# A minibinder against a Micrococcaceae metal-dependent hydrolase

The target was a metal-dependent hydrolase from Micrococcaceae. Its site comprised an exposed strand, an arginine-rich loop and the neighbouring helices.

Target sequence: MPAHPKEHEFTSEDGVRVRILRSSRRTRTVSASWRDGAAVVSVPARLSTAQEQEWVRTMVQKLREGRSPDRRQGGRTAASDADLYGRAQRLDTAHLGGRARPASVRWVSNQNSRWGSATPADGSIRLSDRLRGMPGWVQDYVLVHELAHLLATDGHGPEFRALEARYPRTAEAKAYLEGVSFALHRLGPGPVPGGCADGGQDRGSLDDPARS

Starting binder: QPPRKKGYHFYQPIDKKGNPIPATKYALLSEEELEEIIKEMEDDGPDDETMEELFTYLLKRARSQ

The predicted pose of the binder on its target:
């Protein structure tokens, strides 16, 4: 029996060409990418037509939203950093009483082994641009985590943990990041460069929670 | 028409019924499940700049074991 995927193509309302590949070899993932000007969505052949249509809709939306004009540089534009700074200020006000008052908040591309860092001495916060593809509530957790480092004096001690816990989705976001780090670590974790002090523990709390 | 940029490649792990496995459960995936996911990523080939570092690193690590 031939194992080549069944292919279907159509053009979306937005004028985007969409190619759907149903593969009998695919069992564990749905994938999507841009190829030759078309959104190519690959699904397991076992999925129903209704499931396929739902996945195609979801994945095409992700492709259109997930594109970054400068993904390798990770949002170093002033507008992207300004948006992140505004989010940090709102989270500070909402959860930390407006006390953290970060001096700067920026996306960085050279922080592959950690999700974020803070420098209390100058009030600066940096978030890895690898977070850009993750849900906003995960990104917000990392912001609150780094904002708490500007307030707490005990690294990851009880003061820090109390501040971090004020964000309502902390437990969920930590589980999300632990899952991503486990996959990266088990499948090939990146380099683990040095970073800001994280009290009592090494600096791995946000860059490899599967080891902790 | 604007030039086509190199595409972002999205992967979503799914369960036996075809539903998305939420990221909060990624840490519960077995070694076998993770290896099958990597295999499917490898079969698709690296062409996603957003995932480029992850995919290349995972391939190198898997091959060095």
């Amino acid at each position: 029996m031939p194992a080549h995927p069944k292919e279907h193509e159509f053009t979306s309302e937005d004028g985007v060409r969409v190619r759907i590949l149903r593969s009998s070899r695919r069992t564990r993932t749905v994938s999507a990418s841009w190829r030759d000007g078309a959104a190519v969505v690959s699904v397991p052949a076992r999925l129903s037509t209704a499931q396929e249509q739902e996945w195609v809709r979801t994945m095409v939306q992700k492709l259109r939203e997930g594109r970054s004009p400068d993904r390798r540089q990770g949002g170093r534009t002033a507008a992207s950093d300004a948006d992140l700074y505004g989010r940090a200020q709102r989270l500070d006000t909402a959860h930390l009483g407006g006390r953290a008052r970060p001096a700067s908040v920026r996306w960085v591309s050279n922080q592959n082994s950690r999700w974020g860092s803070a420098t209390p001495a100058d009030g600066s916060i940096r978030l890895s641009d690898r977070l850009r593809g993750m849900p906003g509530w995960v990104q917000d957790y990392v912001l609150v985590h780094e904002l708490a480092h500007l307030l707490a004096t005990d690294g990851h001690g009880p003061e820090f943990r109390a501040l971090e816990a004020r964000y309502p989705r902390t437990a969920e976001a930590k589980a999300y990041l632990e899952g991503v780090s486990f996959a990266l670590h088990r499948l090939g974790p990146g380099p683990v460069p040095g970073g800001c002090a994280d009290g009592g523990q090494d600096r791995g709390s946000l860059d490899d929670p599967a080891r902790s | 028409q604007p030039p086509r940029k190199k595409g972002y490649h999205f992967y979503q792990p799914i369960d036996k019924k075809g539903n998305p496995i939420p990221a909060t459960k990624y840490a519960l995936l077995s070694e076998e499940e993770l290896e099958e996911i990597i295999k499917e990523m490898e079969d698709d080939g690296p062409d996603d700049e957003t995932m480029e570092e992850l995919f290349t690193y995972l391939l190198k690590r898997a091959r060095s074991q």

All structures and binding outcomes here were computed predictions, not laboratory measurements.

Initially, binder residues 10, 12 and 14 formed backbone hydrogen bonds with target Ala32, Val30 and Arg28, while the binder's acidic second helix faced target Arg26 and Arg28. Each mutant was built on the current lead and compared with it.

## The paired strand and its surroundings

Arg4Pro, Phe10Ile and Pro46Tyr together increased predicted affinity, and this mutant became the current lead. Ile10 kept phenylalanine's contacts with target Ala32, Lys62 and Leu63 and added the hydrophobic Met59. Positions 4 and 46 had no stable contacts, but the binder shifted, bringing its Tyr8 against target Gly66 and its Tyr57 against target Phe182. No single change could be credited.

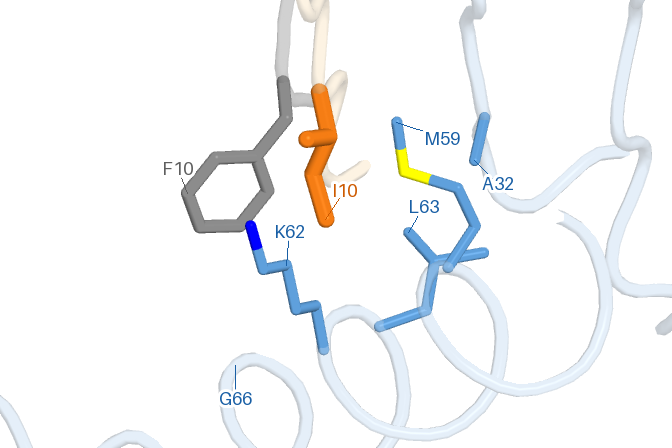
Phe10Ile, with the old side chain gray, the new one orange and target residues, including Met59, Lys62 and Leu63, blue. Only one of the repeated predictions is pictured each time, with dashes for its possible hydrogen bonds; only those that persist from model to model count as bonds in the text.

With Ile10Phe, Thr24Ser and Glu40Asp, the modelled interaction got weaker, and the lead was kept. Phe10 traded target Met59 for Arg67, and Ser24 reached target Glu172. The shorter Asp40 still hydrogen-bonded to the backbone of target Thr27, Arg28 and Thr29, but lost the bond to the Thr27 side chain.

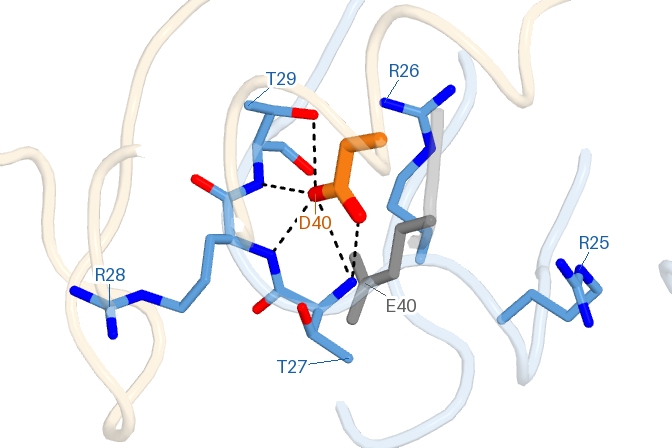
Glu40Asp beside target residues Arg25 to Thr29.

Gln12Tyr, Thr24Ala and Leu54Phe were predicted to be strongly deleterious. Tyr12 kept its backbone pairing and reached additional target residues, including Met59, Lys62 and Asp122. However, position 54 lost its marginal contact with target Gly179 and Ala183, and binder Ile37 and Tyr57 left target Arg28 and Phe182. The added contacts may have reflected a displaced binder more than a closer fit.

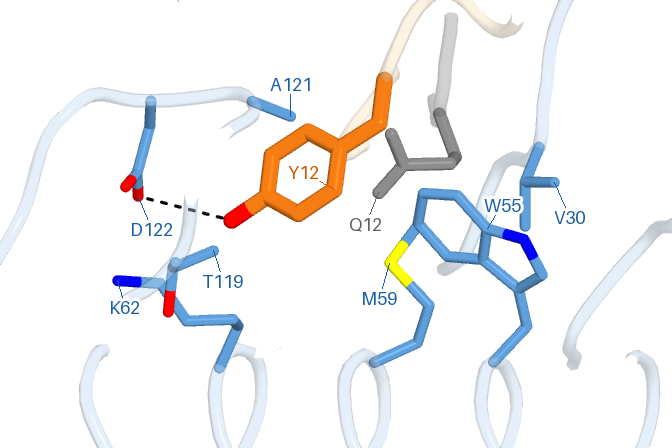
Gln12Tyr near target Trp55, Met59 and Asp122, with the old binder overlaid on the new pose.

The modelled interface deteriorated with Ile10Gln, Thr24Phe and Tyr57Ile. Polar Gln10 gave up target Met59 and Leu63, Ile57 lost tyrosine's contacts with target Gly179 and Phe182, and Phe24 found no partner. Lost hydrophobic packing plausibly outweighed gains such as a salt bridge from binder Glu42 to target Arg130.

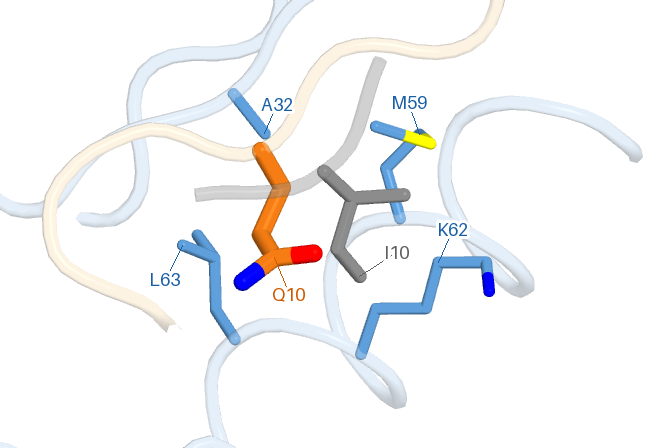
Ile10Gln near target Met59, Lys62 and Leu63, with the old binder overlaid on the new pose.

## The loops flanking the strand

Pro3Lys was predicted to be neutral and was not carried forward. Neither residue engaged the target consistently from this spot near the binder's N terminus.

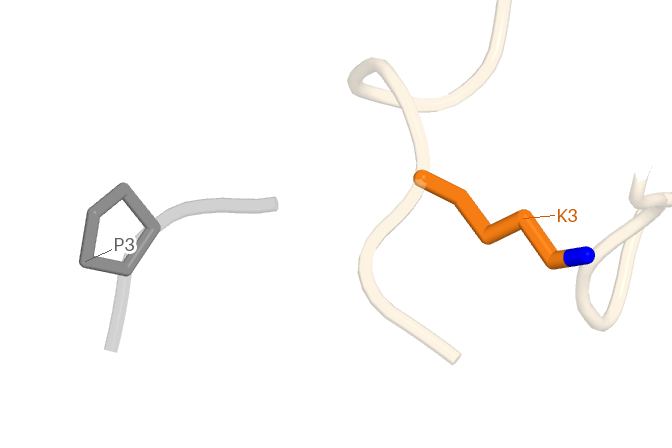
Pro3Lys, with the old binder overlaid on the new pose and no target residue near enough to draw.

Ile14Gln alone sharply decreased predicted affinity. Isoleucine had nestled among target Arg28, Thr29, Val30, Pro44 and Trp55. Glutamine kept the backbone bond but touched only Arg28 and Trp55, and neighbouring binder Asp15 lost its backbone bond to target Arg46. This largely nonpolar pocket apparently suited a branched hydrocarbon better than an amide, which is costly to bury without hydrogen-bond partners.

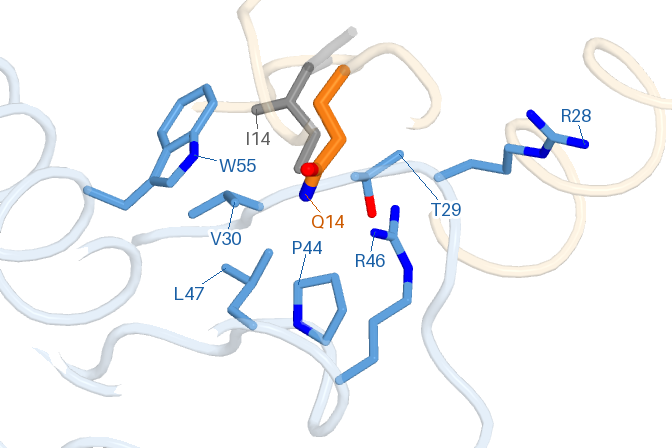
Ile14Gln among target Arg28, Val30, Pro44 and Trp55.

Tyr8Phe, Thr24Ser and Lys60Arg weakened the modelled interaction. Tyr8 had rested against target Trp34, Gly66 and Arg67, whereas Phe8, lacking the hydroxyl, met only Leu63. Ser24 and Arg60 made no lasting contacts, so any relief from the loss of Lys60's like-charge encounter with target Arg186 seemed insufficient.

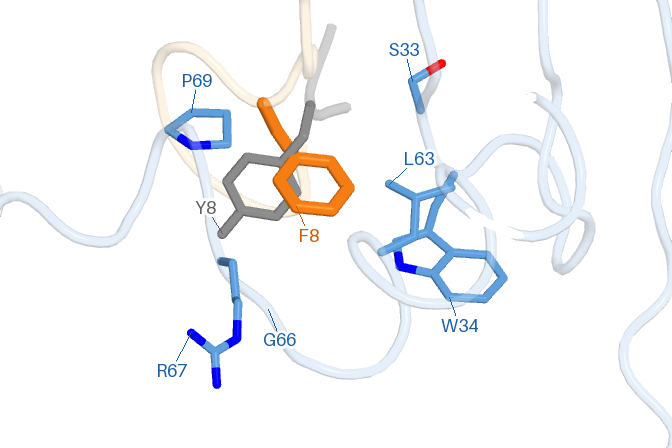
Tyr8Phe near target Trp34, Leu63, Gly66 and Arg67.

## The helices and the strand's far end

Predicted affinity decreased with Thr24Phe, Glu53Thr and Lys60Val. None of the new side chains held a target contact. Binder Glu53's salt bridge to target Arg186 disappeared, which may have cost more than was gained by removing Lys60's positive charge from beside that arginine.

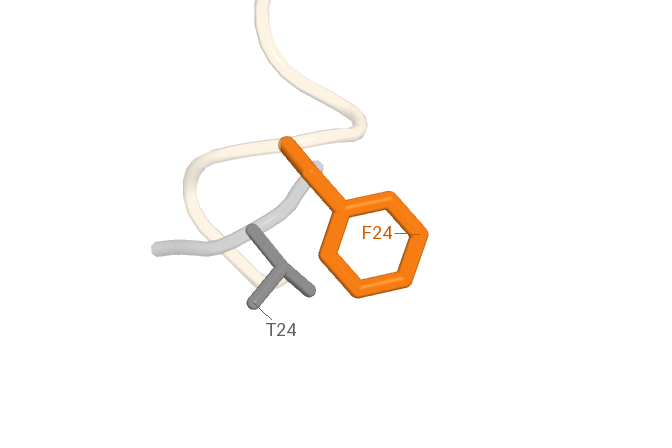
Thr24Phe, with the old binder overlaid on the new pose and no target residue near enough to draw.

Gln12Ile, Glu33Trp and Glu40Tyr made the modelled interface deteriorate severely. Ile12 preserved strand pairing, but Trp33 lost the salt bridge to target Arg28, and Tyr40 abandoned the loop's hydrogen bonds for contact with target Val180. Binder Glu36 also parted from Arg28. Replacing the carboxylates with aromatic rings probably released the second helix from this basic loop.

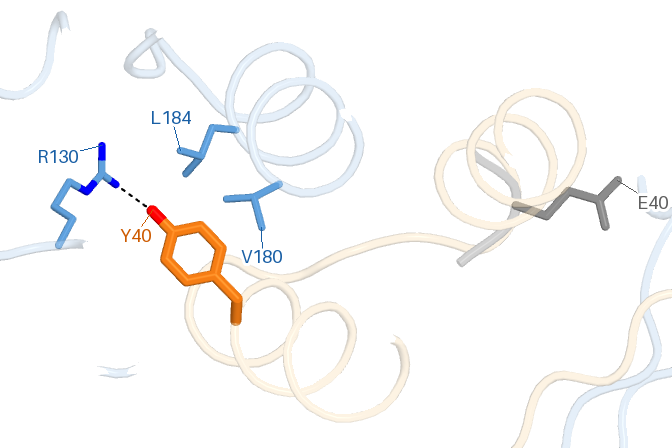
Glu40Tyr near target Arg130, Val180 and Leu184, with the old binder overlaid on the new pose.

Gln12Glu, Gly18Leu and Lys60Tyr were predicted to be highly deleterious. The binder could not be placed reliably, so its new contacts were unknown. In the lead, Gln12 and Gly18 both contacted target Trp55, where added charge or bulk may have been poorly tolerated.

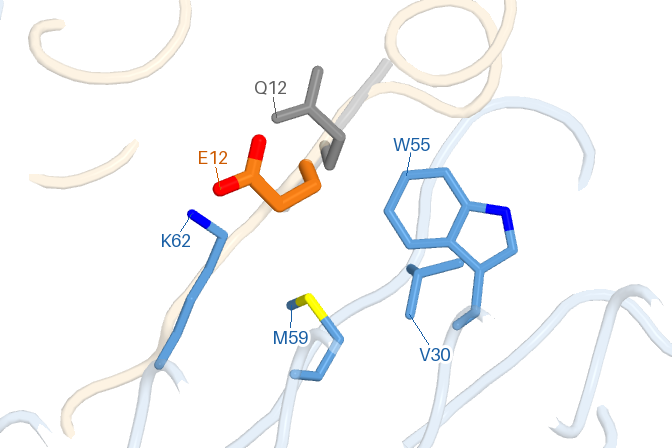
Gln12Glu with target Val30, Trp55, Met59 and Lys62.

The combination of Gln12Tyr, Ala23Pro and Glu33Asp lowered predicted affinity. Tyr12 added target Met59 and Lys62 to its contacts, Asp33 retained the salt bridge to target Arg28, and position 23 remained unengaged. These contacts did not explain the loss, though proline might have disturbed the binder's first helix.

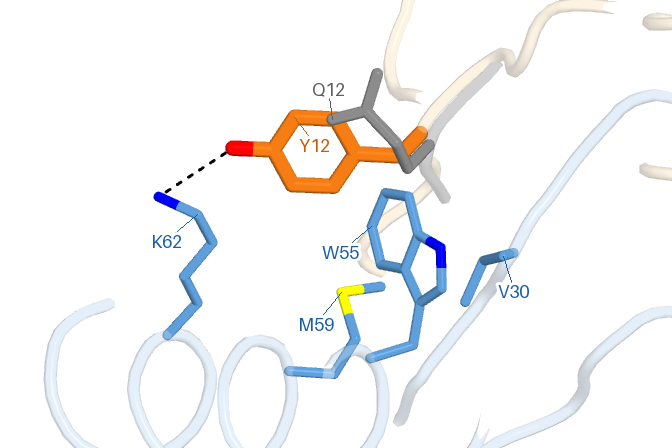
Gln12Tyr near target Trp55, Met59 and Lys62, with the old binder overlaid on the new pose.

## The pocket and its rim

With Ile14Asn, Ile37Leu and Asp44Lys, the modelled interaction got much weaker. No dependable binding arrangement emerged. The changes put a polar residue at the pocket position, reshaped a side chain that had touched target Arg28 and Thr29, and reversed a charge that had paired with target Arg26. The pocket and charge changes were the likelier causes on chemical grounds.

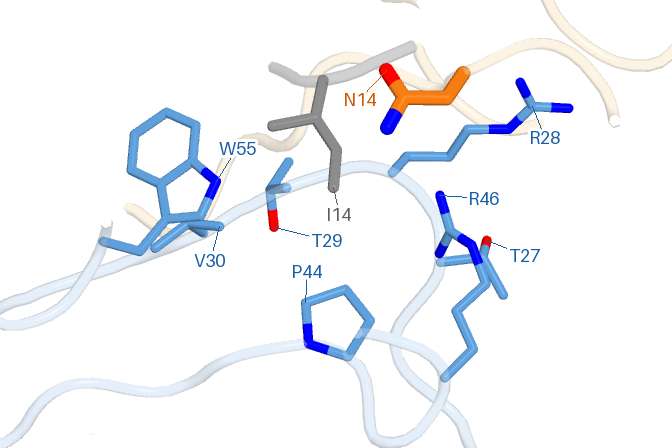
Ile14Asn among target Val30, Pro44 and Trp55, with the mutant overlaid on the earlier pose.

Gly18Met decreased predicted affinity. Methionine kept the backbone bond to target Trp55 and added contacts with Pro44, Arg46 and Leu47. Yet the binder moved, and its Asp15, Ile37 and Tyr57 lost contacts with target Arg46, Arg28 and Phe182, respectively. Accommodating a side chain here seemed to cost more than it gained.

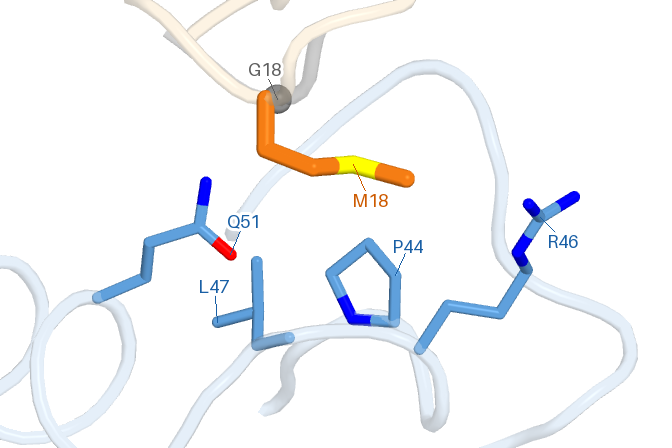
Gly18Met near target Pro44, Arg46 and Leu47, with the old binder overlaid on the new pose.

## The strand face and the helical contacts

Tyr11Thr was predicted to be beneficial and entered the current lead. Tyrosine had lain against target Thr29 and Ser31, while threonine, in a shifted pose, touched only Thr29. Contacts alone did not explain the gain, but threonine's β-branched shape favours strands and may have supported the pairing.

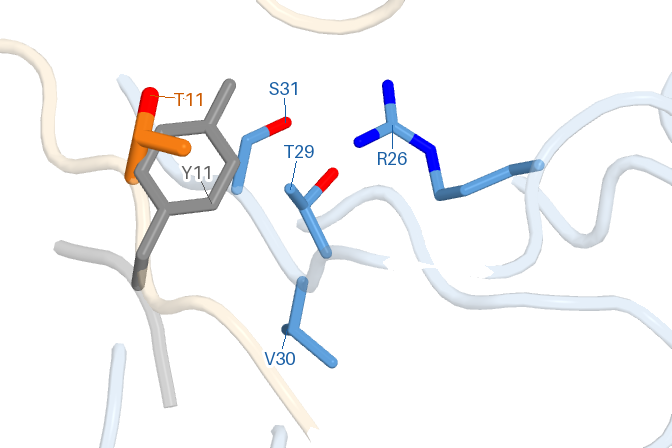
Tyr11Thr beside target Arg26, Thr29, Val30 and Ser31.

Glu53Asn left predicted affinity about unchanged and was not retained. In this lead, binder Glu53 no longer had a stable target partner, and asparagine found none. Binder Tyr8 lost a backbone bond to target Trp34 without evident cost.

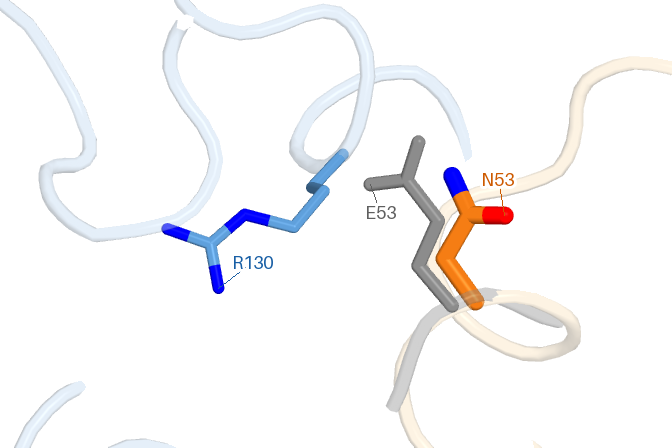
Glu53Asn near target Arg130, with the old binder overlaid on the new pose.

Ile10Met, Ile37Ala and Glu40Asp improved the modelled interface, and all were carried forward. Met10 kept target Ala32, Lys62 and Leu63 but not Met59, and the smaller Ala37 only grazed target Arg28 and Thr29. Asp40 preserved the bonds to the target loop's backbone. Because Glu40Asp had also appeared in an unfavourable combination, its effect may have depended on its companions, perhaps with Ala37 making room for the shorter acid to approach.

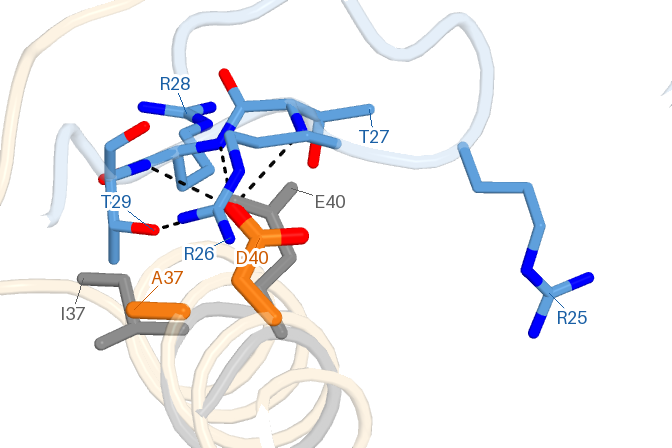
Glu40Asp and Ile37Ala beside target Arg25 to Thr29, with the old binder overlaid on the new pose.

## The whole interface

That mutant was the best overall, with a confidently modelled interface and much higher predicted affinity than the start. It carried Arg4Pro, Phe10Met, Tyr11Thr, Ile37Ala, Glu40Asp and Pro46Tyr.

Final binder: QPPPKKGYHMTQPIDKKGNPIPATKYALLSEEELEEAIKDMEDDGYDDETMEELFTYLLKRARSQ

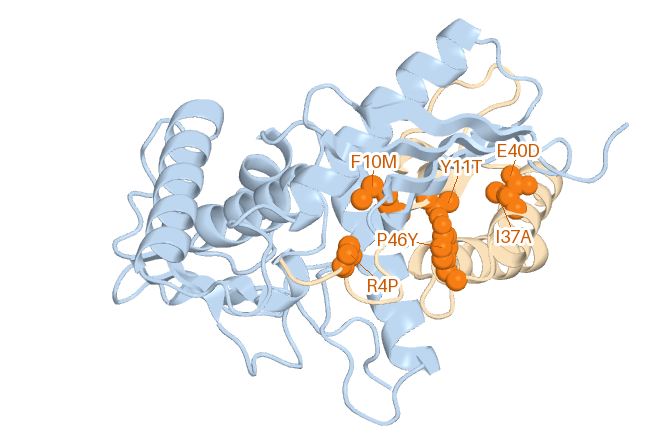
The final complex, with the target pale blue, the binder pale orange and side chains that differ from the start as orange spheres.

The predictions favoured a binder whose backbone paired with target Trp34, Ala32, Val30 and Arg28 through positions 8, 10, 12 and 14. Single changes gave the clearest preferences: isoleucine over glutamine at 14 in the nonpolar pocket, threonine over tyrosine at 11, and glycine over methionine at 18. Combined changes suggested a hydrophobic residue at 10 against target Leu63, and keeping binder Tyr8, Gln12 and Tyr57.

Opposite the basic loop, the predictions favoured acids: binder Glu33 and Glu36 for target Arg28, binder Asp43 and Asp44 for target Arg25 and Arg26, and a carboxylate at 40 to bond with the loop's backbone. They argued against polar residues at 14 and, less directly, a polar residue at 10 or aromatic or positive replacements for those acids. Larger side chains that won local contacts while displacing others were also disfavoured.